Student: A tyrosine sits on a loop beside the helices of this site. The target is an ATP-dependent metalloprotease from Pirellulaceae, or possibly one domain of it, and the binder is a 66-residue minibinder.

Target: MGIRRRFGYTKIMNTPDSNSSPAKPDEGDTPSRTATAYHEAGHAVMAVSLGRQIHKVTIAPGKQAFGGTRLGHCEIKKGRTKGANDQLEDDVLILLAGMVAEARFTGQYCHRGADRDLKDVANLLCTRAASSRQHVTLRRRMLAKTEHILSDDAHVAAMTIIADELLEKTTISGRAVRHHFHQAQQQHS

Starting binder: MRSRFEAFELMFELQDMFDEMRRAFAEGRPPGGISEEELDALYEEFLYQQNPEAYRALLRRLRRYA

In silico complex, binder last:
């Protein structure tokens, strides 16, 4: 089993139930298909901005590891990061990017869309934190950095275009993602 | 902005509590007053919550067993 990385061809998955009515009325907001599209666009834009390759992005439903139905996923190839020497930090930024991008659309952070992402973040950061206080400091720093990167006008435009195309086509290639990213960079540079 | 950080931190606090309680079950030291099935049901409730108020309410319920 070559190199085992969470971000090889391993899917970054969303939670179930976004394929049903977006206004599912239980105990909290259920991610809509649009929210799922922004979630996956966030992963994609962060990954490209950090120099990672993307195989494809989809909002098609799939199965969760713990049961239920996956809402979408982003297949991110393992690769070297640009602008940072810290692979663990880059992995955390990519993982948090889904929830952060979704929240730009919904206005609130949602655990359900990000439950696996946040588990992976906790696992990664525990290798760098000796105490609960240090974990809190790292989490807040990483969230703030993720929010900062995704607030860039070019990245916002790219996420919007990618999310719209996901809603139209369900699945888009890594080449389409890179095209939208680079076009947005040119328009906002 | 402040409520965004609050929800984020509550997500991790809740996840930490669930992980510790699940570990206690796996190690044969179950928390008193709750079954593993009840804990799993509360975790599923956590997955559906989206706001600090709902997360705080869930945290209060979990603390009864810790």
């Amino acid at each position: 089993m070559g190199i085992r990385r969470r971000f090889g061809y391993t899917k970054i998955m969303n939670t179930p139930d976004s394929n049903s009515s977006p206004a599912k009325p239980d105990e909290g907001d259920t991610p809509s298909r649009t929210a799922t599209a922004y979630h996956e666009a966030g992963h994609a834009v962060m990954a490209v901005s950090l120099g990672r390759q993307i195989h494809k992005v989809t909002i098609a439903p799939g199965k969760q590891a713990f049961g239920g139905t996956r809402l979408g996923h982003c297949e991110i190839k393992k690769g070297r990061t640009k602008g940072a020497n810290d692979q663990l930090e880059d992995d955390v930024l990519i993982l948090l990017a889904g929830m952060v991008a979704e929240a730009r659309f919904t206005g609130q952070y949602c655990h359900r869309g990000a439950d696996r992402d946040l588990k992976d973040v906790a696992n990664l950061l525990c290798t760098r934190a000796a105490s609960s206080r240090q974990h809190v400091t790292l989490r807040r720093r990483m969230l703030a950095k993720t929010e900062h990167i995704l607030s860039d006008d070019a990245h916002v435009a790219a996420m919007t275009i990618i999310a719209d195309e996901l809603l139209e086509k369900t699945t888009i290639s890594g080449r389409a993602v890179r095209h939208h990213f680079h076009q947005a960079q040119q328009q906002h540079s | 902005m402040r409520s965004r950080f609050e929800a984020f931190e509550l997500m991790f606090e809740l996840q930490d509590m669930f992980d510790e309680m699940r570990r206690a079950f796996a190690e044969g030291r179950p928390p008193g007053g709750i079954s593993e099935e009840e804990l799993d049901a509360l975790y599923e409730e956590f997955l559906y919550q989206q706001n600090p108020e709902a997360y705080r309410a869930l945290l209060r319920r979990l603390r009864r067993y810790a």

How do they fit together?

Tutor: All structures and binding verdicts here are computed, not measured. That tyrosine is the target's Tyr109, touched by Arg4 and Met11 of the binder's first helix. The same helix lays Phe5, Phe8 and Phe12 across a greasy patch that includes the target's Met99, Leu118 and Leu143. The binder's second and third helices meet the target around His111. Each design is compared with the current lead, initially the starting binder.

Student: What happens with Phe8Met and Glu9Arg in the first helix?

Tutor: The design is predicted to bind more weakly. Phe8 lay against the target's Leu96, Met99, Arg139 and Leu143, and Glu9 formed a salt bridge with Arg139. The mutant has no reliable placement. Putting a positive charge beside a target arginine may hurt, but the two mutations cannot be separated.

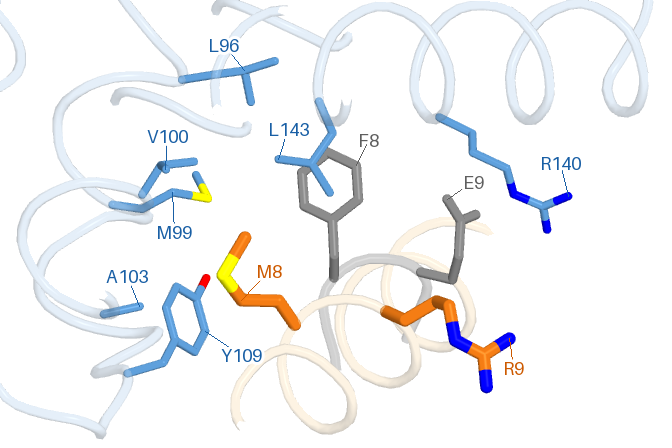
Phe8Met and Glu9Arg near the target's Met99, Arg140 and Leu143, with old side chains gray, new ones orange and target residues blue. Here and below, any dashes link polar atoms that lie close in one sampled model; the description keeps to bonds found in a majority of the models.

Student: And Phe12Met with Pro52Thr?

Tutor: That pair is predicted to improve binding and becomes the current lead. Met12 keeps the ring's contacts with the target's Leu118 and Arg139 but gives up Val121 and Ala122, while the binder's Arg4 and Gln50 both gain the target's Gln108. Position 52, in the third helix, has no consistent contact before or after. Flexible methionine may settle in more easily than phenylalanine, though either mutation could be responsible.

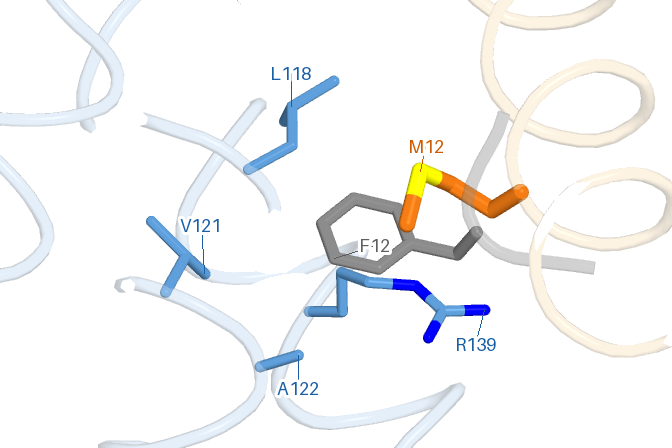
Phe12Met beside the target's Leu118, Val121, Ala122 and Arg139.

Student: How do Arg4Leu and Met11Thr fare on that background?

Tutor: They come out far behind in the prediction. Arg4 hydrogen-bonded to the backbone of the target's Ala103, lay along Gly107 to Tyr109 and formed a salt bridge with Glu147, while Met11 touched His111. No dependable pose remains. Leucine can make neither polar link, which may matter, although the shorter Thr11 could contribute too.

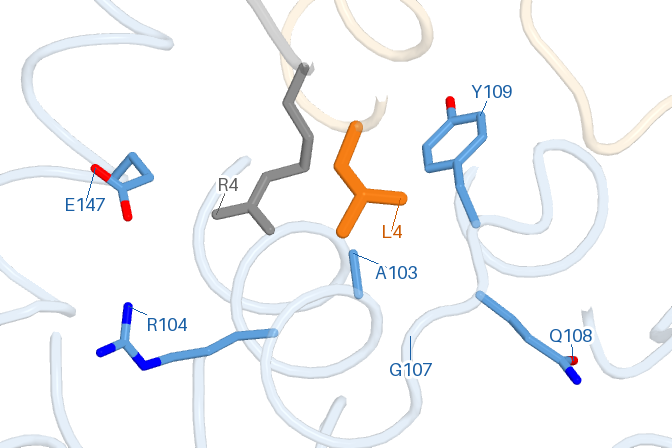
Arg4Leu among the target's Ala103, Tyr109 and Glu147.

Student: What about Gln15His, further along that helix?

Tutor: Here the design is expected to be a much weaker binder. Gln15 hydrogen-bonded to the target's His111, whereas the histidine rests against Lys119. Losing that bond may be costly in this pose, with the ring finding no polar partner to replace it.

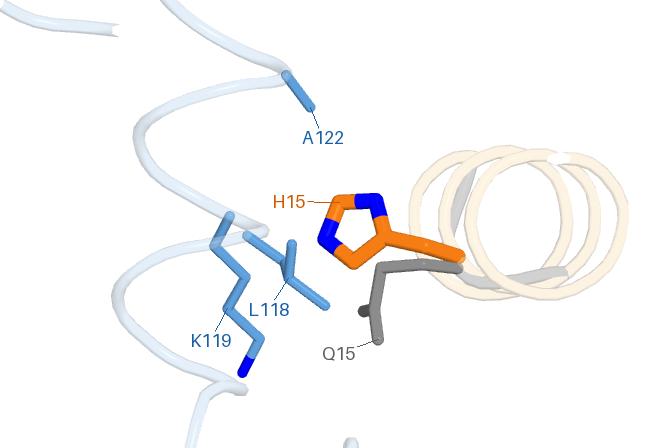
Gln15His near the target's Leu118, Lys119 and Ala122, with the old binder laid onto the new pose.

Student: Suppose Phe8Tyr, Glu9Asp and Tyr55Lys come together?

Tutor: They are predicted to impair binding severely. Phe8 sat among the target's Met99, Tyr109, Arg139 and Leu143, Glu9 paired with Arg140 in this lead, and Tyr55 only grazed His111. The mutant's position is uncertain. A hydroxyl in a greasy pocket or an acid with less reach could be at fault, but no mutation is isolated.

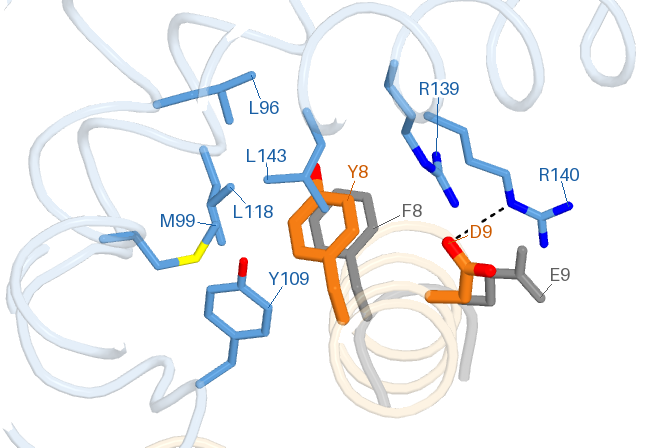
Phe8Tyr and Glu9Asp near the target's Met99, Tyr109, Arg140 and Leu143.

Student: What does Arg4Ala do alone?

Tutor: It is predicted to bind far more weakly, with no trustworthy pose. Alanine cannot reach the target's Glu147 or offer a side-chain hydrogen bond to Ala103, and has little surface to lay against Tyr109. Since nothing else changes, this suggests that the arginine anchors its end of the helix.

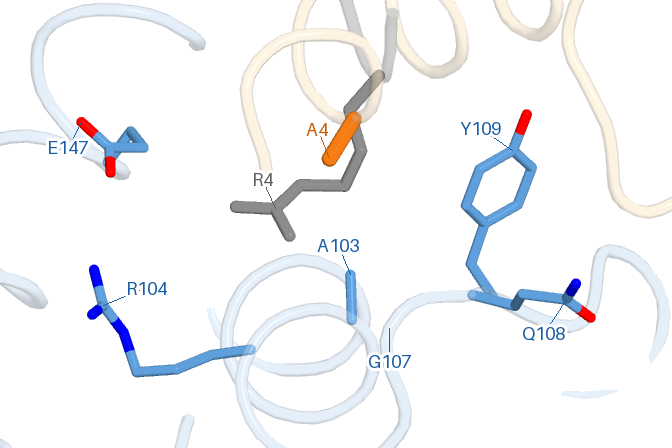
Arg4Ala facing the target's Ala103, Tyr109 and Glu147.

Student: And Met1Phe, at the binder's tip?

Tutor: Predicted binding is essentially unchanged, so the current lead stays. Both side chains merely brush the target's Glu147. A ring on this terminal loop apparently finds little to hold.

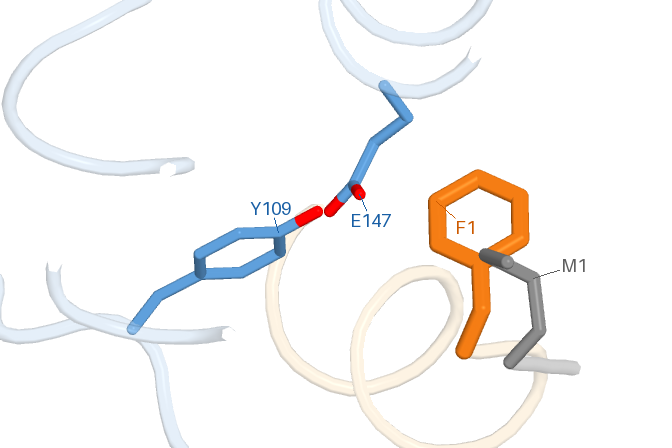
Met1Phe near the target's Tyr109 and Glu147.

Student: How about Phe5Ile, Glu9Ala and Met12Leu?

Tutor: The prediction puts this design far behind. Phe5 covered the target's Leu143, Ala144 and Glu147, Glu9 paired with Arg140, and Met12 met Leu118 and Arg139. The mutant cannot be placed with confidence. Alanine removes the charge and both branched replacements alter the helix's greasy face, so the blame cannot be assigned.

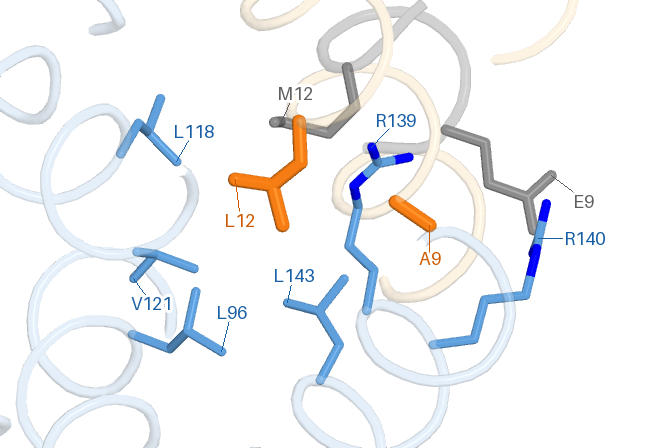
Met12Leu and Glu9Ala near the target's Leu118, Arg139 and Arg140.

Student: What of Phe46Gly in the second helix, with Gln50Thr in the following loop?

Tutor: Expect a weaker binder, according to the prediction. Phe46 leaned on the target's His111, which glycine hardly reaches, and Thr50 keeps Gln108 but loses Cys110. The binder also moves. Glycine removes a packing surface and tends to loosen helices, which may contribute alongside the shorter residue at 50.

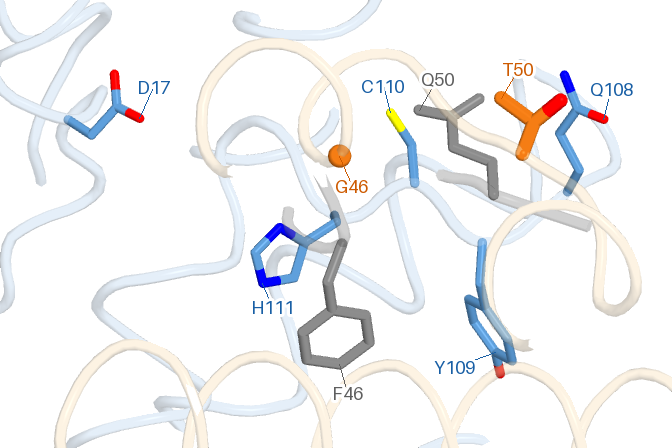
Gln50Thr and Phe46Gly beside the target's Gln108, Cys110 and His111.

Student: And Arg4Ser with Met12Tyr?

Tutor: This design is predicted to bind much more weakly. Ser4 touches only the target's Tyr109, losing the bonds to Ala103 and Glu147. Tyr12 keeps Leu118 and Arg139 and adds a hydrogen bond to the Leu118 backbone, in an altered pose. Given the alanine result, losing Arg4 is a likely cause, leaving the tyrosine's own effect unknown.

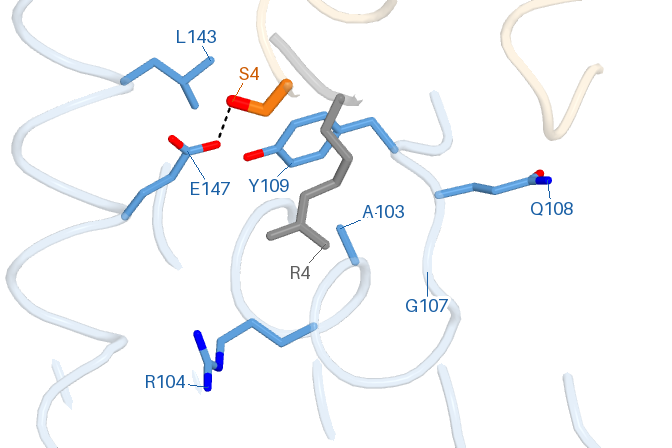
Arg4Ser near the target's Ala103, Tyr109 and Glu147.

Student: What does Phe5Tyr change?

Tutor: It comes out about level in the prediction and is not kept. The ring still meets the target's Leu143 but leaves Ala144 and Glu147, and the binder shifts so that its Tyr48 reaches the target's Asp29. The hydroxyl seems tolerated without finding a partner.

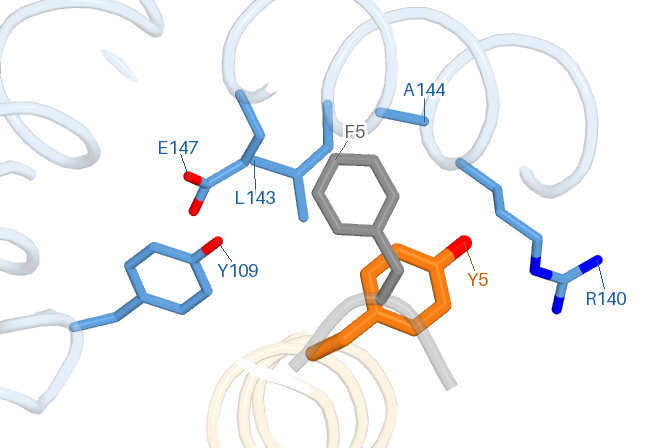
Phe5Tyr beside the target's Leu143, Ala144 and Glu147.

Student: What about Phe8Leu, Leu14Met and Gln15His together?

Tutor: The trio is predicted to bind more tightly and becomes the current lead. Leu8 keeps the target's Met99, Tyr109 and Leu143, drops Arg139, and gains Val100 and Ala103. His15 now lies against the target's His111, Asp115 and Leu118, hydrogen-bonding to Asp115. Position 14 has no lasting contact either way.

Gln15His alone was strongly unfavorable, so context matters. Perhaps the smaller leucine lets the helix reseat, bringing histidine to a partner. The pose does change, but no design separates Leu8 from Met14.

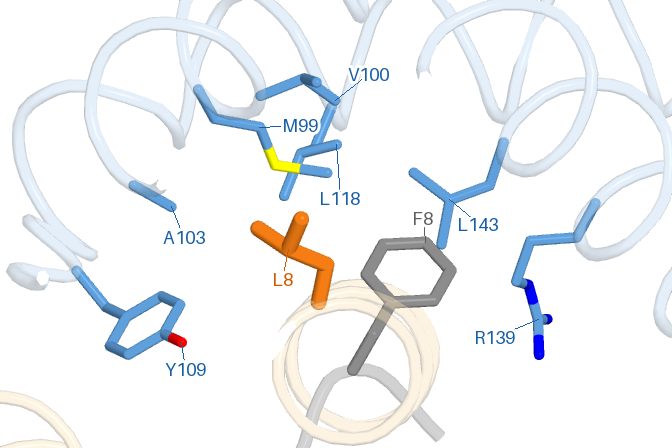
Phe8Leu among the target's Met99, Val100, Ala103, Tyr109 and Leu143.

Student: From this lead, what does Glu9Ser do?

Tutor: It is predicted to impair binding. Glu9 lay against the target's Arg140 and formed a salt bridge with it, while serine manages only a hydrogen bond. The binder's Gln50 also loses its hold on the target's Tyr109. A short, neutral side chain seems a poorer match for arginine than a long, acidic one.

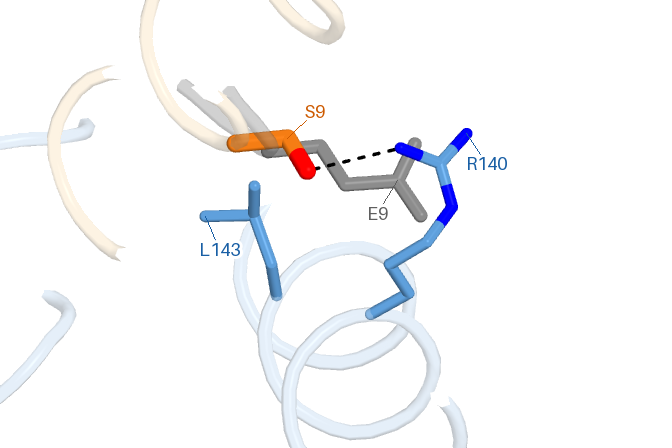
Glu9Ser near the target's Arg140 and Leu143.

Student: And Arg4Gln with His15Asn?

Tutor: A much weaker binder is expected. Gln4 hydrogen-bonds to the backbone of the target's Ala103 and touches Tyr109, but the Glu147 salt bridge is gone. Asn15 retains Leu118 while losing His111 and Asp115. Both positions give up a charged partner, so either or both may account for the drop.

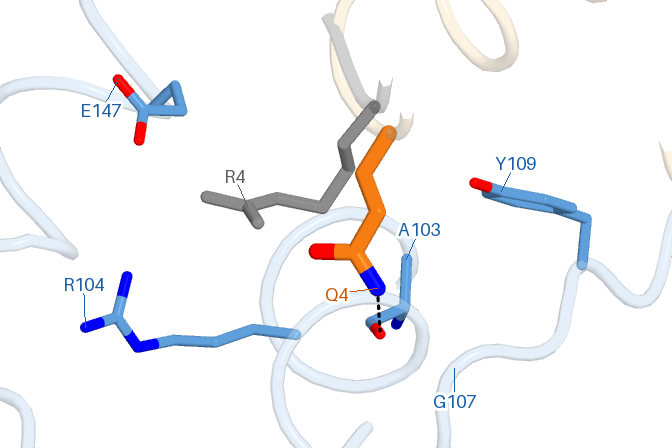
Arg4Gln beside the target's Ala103, Tyr109 and Glu147.

Student: How does His15Tyr compare?

Tutor: It falls behind in the prediction. Tyrosine touches the same target residues, His111, Asp115 and Leu118, but exchanges the hydrogen bond to Asp115 for one to the His111 backbone. In this pose, bonding to the aspartate appears to matter more than simply supplying a ring.

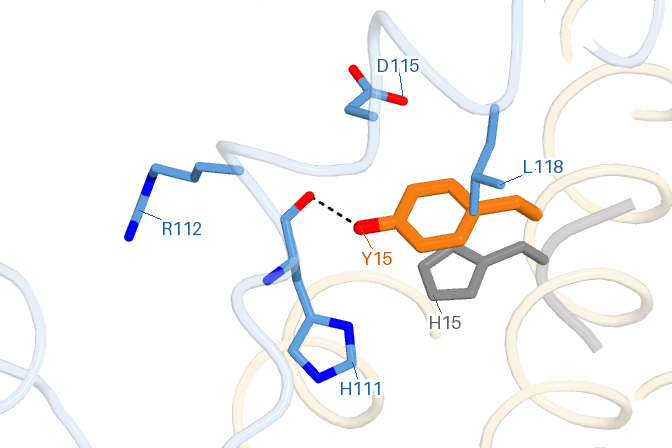
His15Tyr among the target's His111, Asp115 and Leu118.

Student: What happens with Leu8Trp and Gln50Met?

Tutor: Together they are predicted to impair binding greatly. Trp8 keeps leucine's neighbors and adds a hydrogen bond to the target's Glu147, but the binder is displaced and its Arg4 leaves the target's Ala103 and Arg104. Met50 touches Gln108, losing glutamine's hydrogen bond to the Tyr109 backbone. Crowding by tryptophan and that lost bond are both plausible causes.

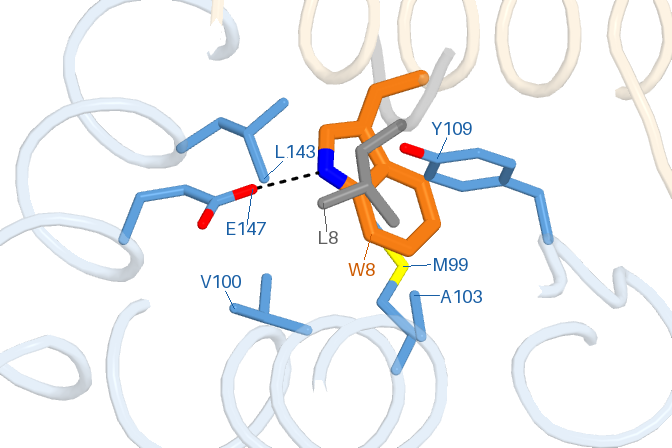
Leu8Trp among the target's Met99, Val100, Tyr109 and Glu147.

Student: And Phe46Met?

Tutor: This design is expected to be a stronger binder, making it the current lead. Like phenylalanine, methionine rests on the target's His111 and keeps a hydrogen bond to it through the binder's backbone. Farther off, the binder's Asp16 gains a hydrogen bond to the target's His135. The unchanged local contacts do not explain the gain.

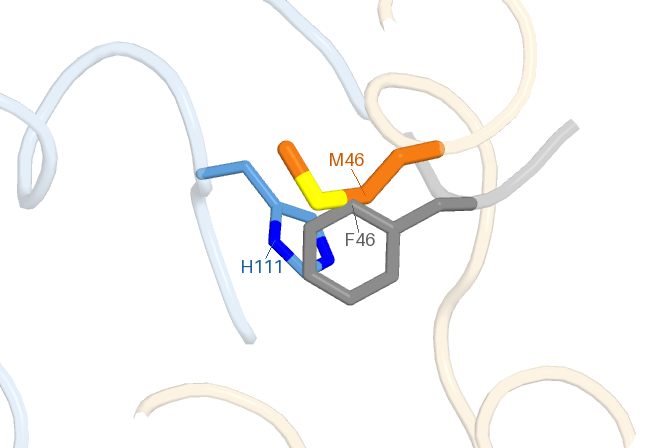
Phe46Met against the target's His111.

Student: What about Phe5Arg with Asp19Met, both in the first helix?

Tutor: They are predicted to bind far more weakly. Arg5 keeps the target's Leu143 and Ala144 and forms a salt bridge with Glu147, but leaves Arg140. Met19 keeps Lys119, adds Ala122 and removes a like charge near the target's Asp115. Yet the pose moves, and the binder's Glu9 loses its salt bridge to Arg140. The local gains may cost the helix its wider fit, though neither mutation is tested alone.

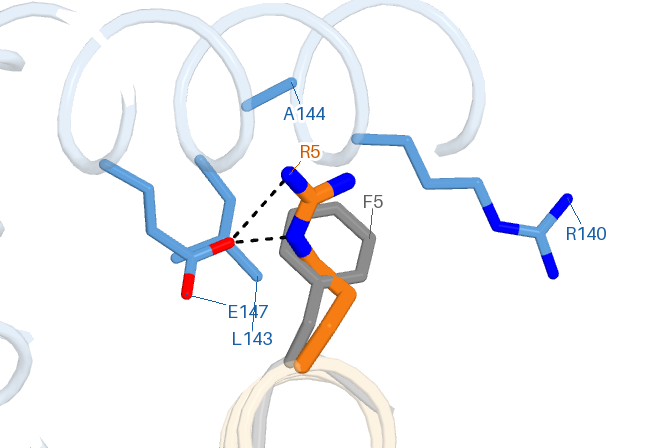
Phe5Arg near the target's Arg140, Leu143, Ala144 and Glu147.

Student: Which design is best overall?

Tutor: The one carrying Phe8Leu, Phe12Met, Leu14Met, Gln15His, Phe46Met and Pro52Thr. It is predicted to bind far more tightly than the start, with a confidently modelled interface.

Final binder: MRSRFEALELMMEMHDMFDEMRRAFAEGRPPGGISEEELDALYEEMLYQQNTEAYRALLRRLRRYA

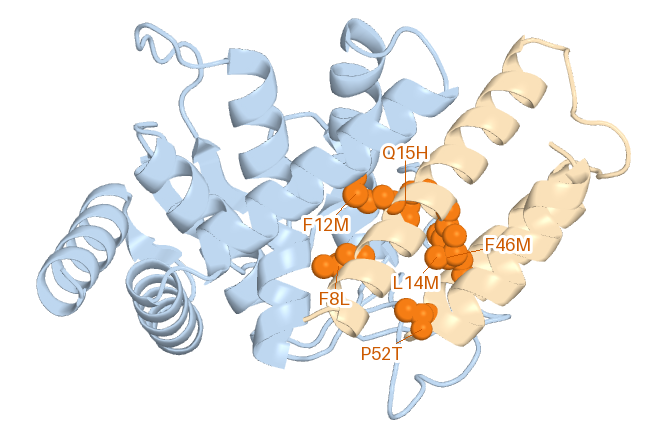
The final complex, with the target pale blue, the binder pale orange and side chains that differ from the start as orange spheres.

Student: So what does this target want from a binder?

Tutor: The predictions favor a helix with a nonpolar middle and well-placed polar anchors. Binder position 4 wants arginine, reaching past the target's Tyr109 to Glu147, and position 9 wants glutamate for Arg140. Between them, phenylalanine or tyrosine at 5 covers the target's Leu143. Leucine at 8 and methionines at 11 and 12 fill the surface around the target's Met99, Tyr109, Leu118 and Leu143, although their separate contributions are unresolved.

Histidine at binder position 15 is favored when it can bond to the target's Asp115, as it does alongside Leu8 and Met14. Methionine at 46 is preferred against the target's His111, and Gln50 holds the Tyr109 backbone.

The predictions argue against replacing Arg4, removing the charge at 9, or putting tyrosine at 15. Tryptophan at 8, arginine at 5 and glycine at 46 deserve caution, though each appears only in combination. Avoid judging a mutation by its new bond alone, because the favored designs keep the helix's anchors engaged together.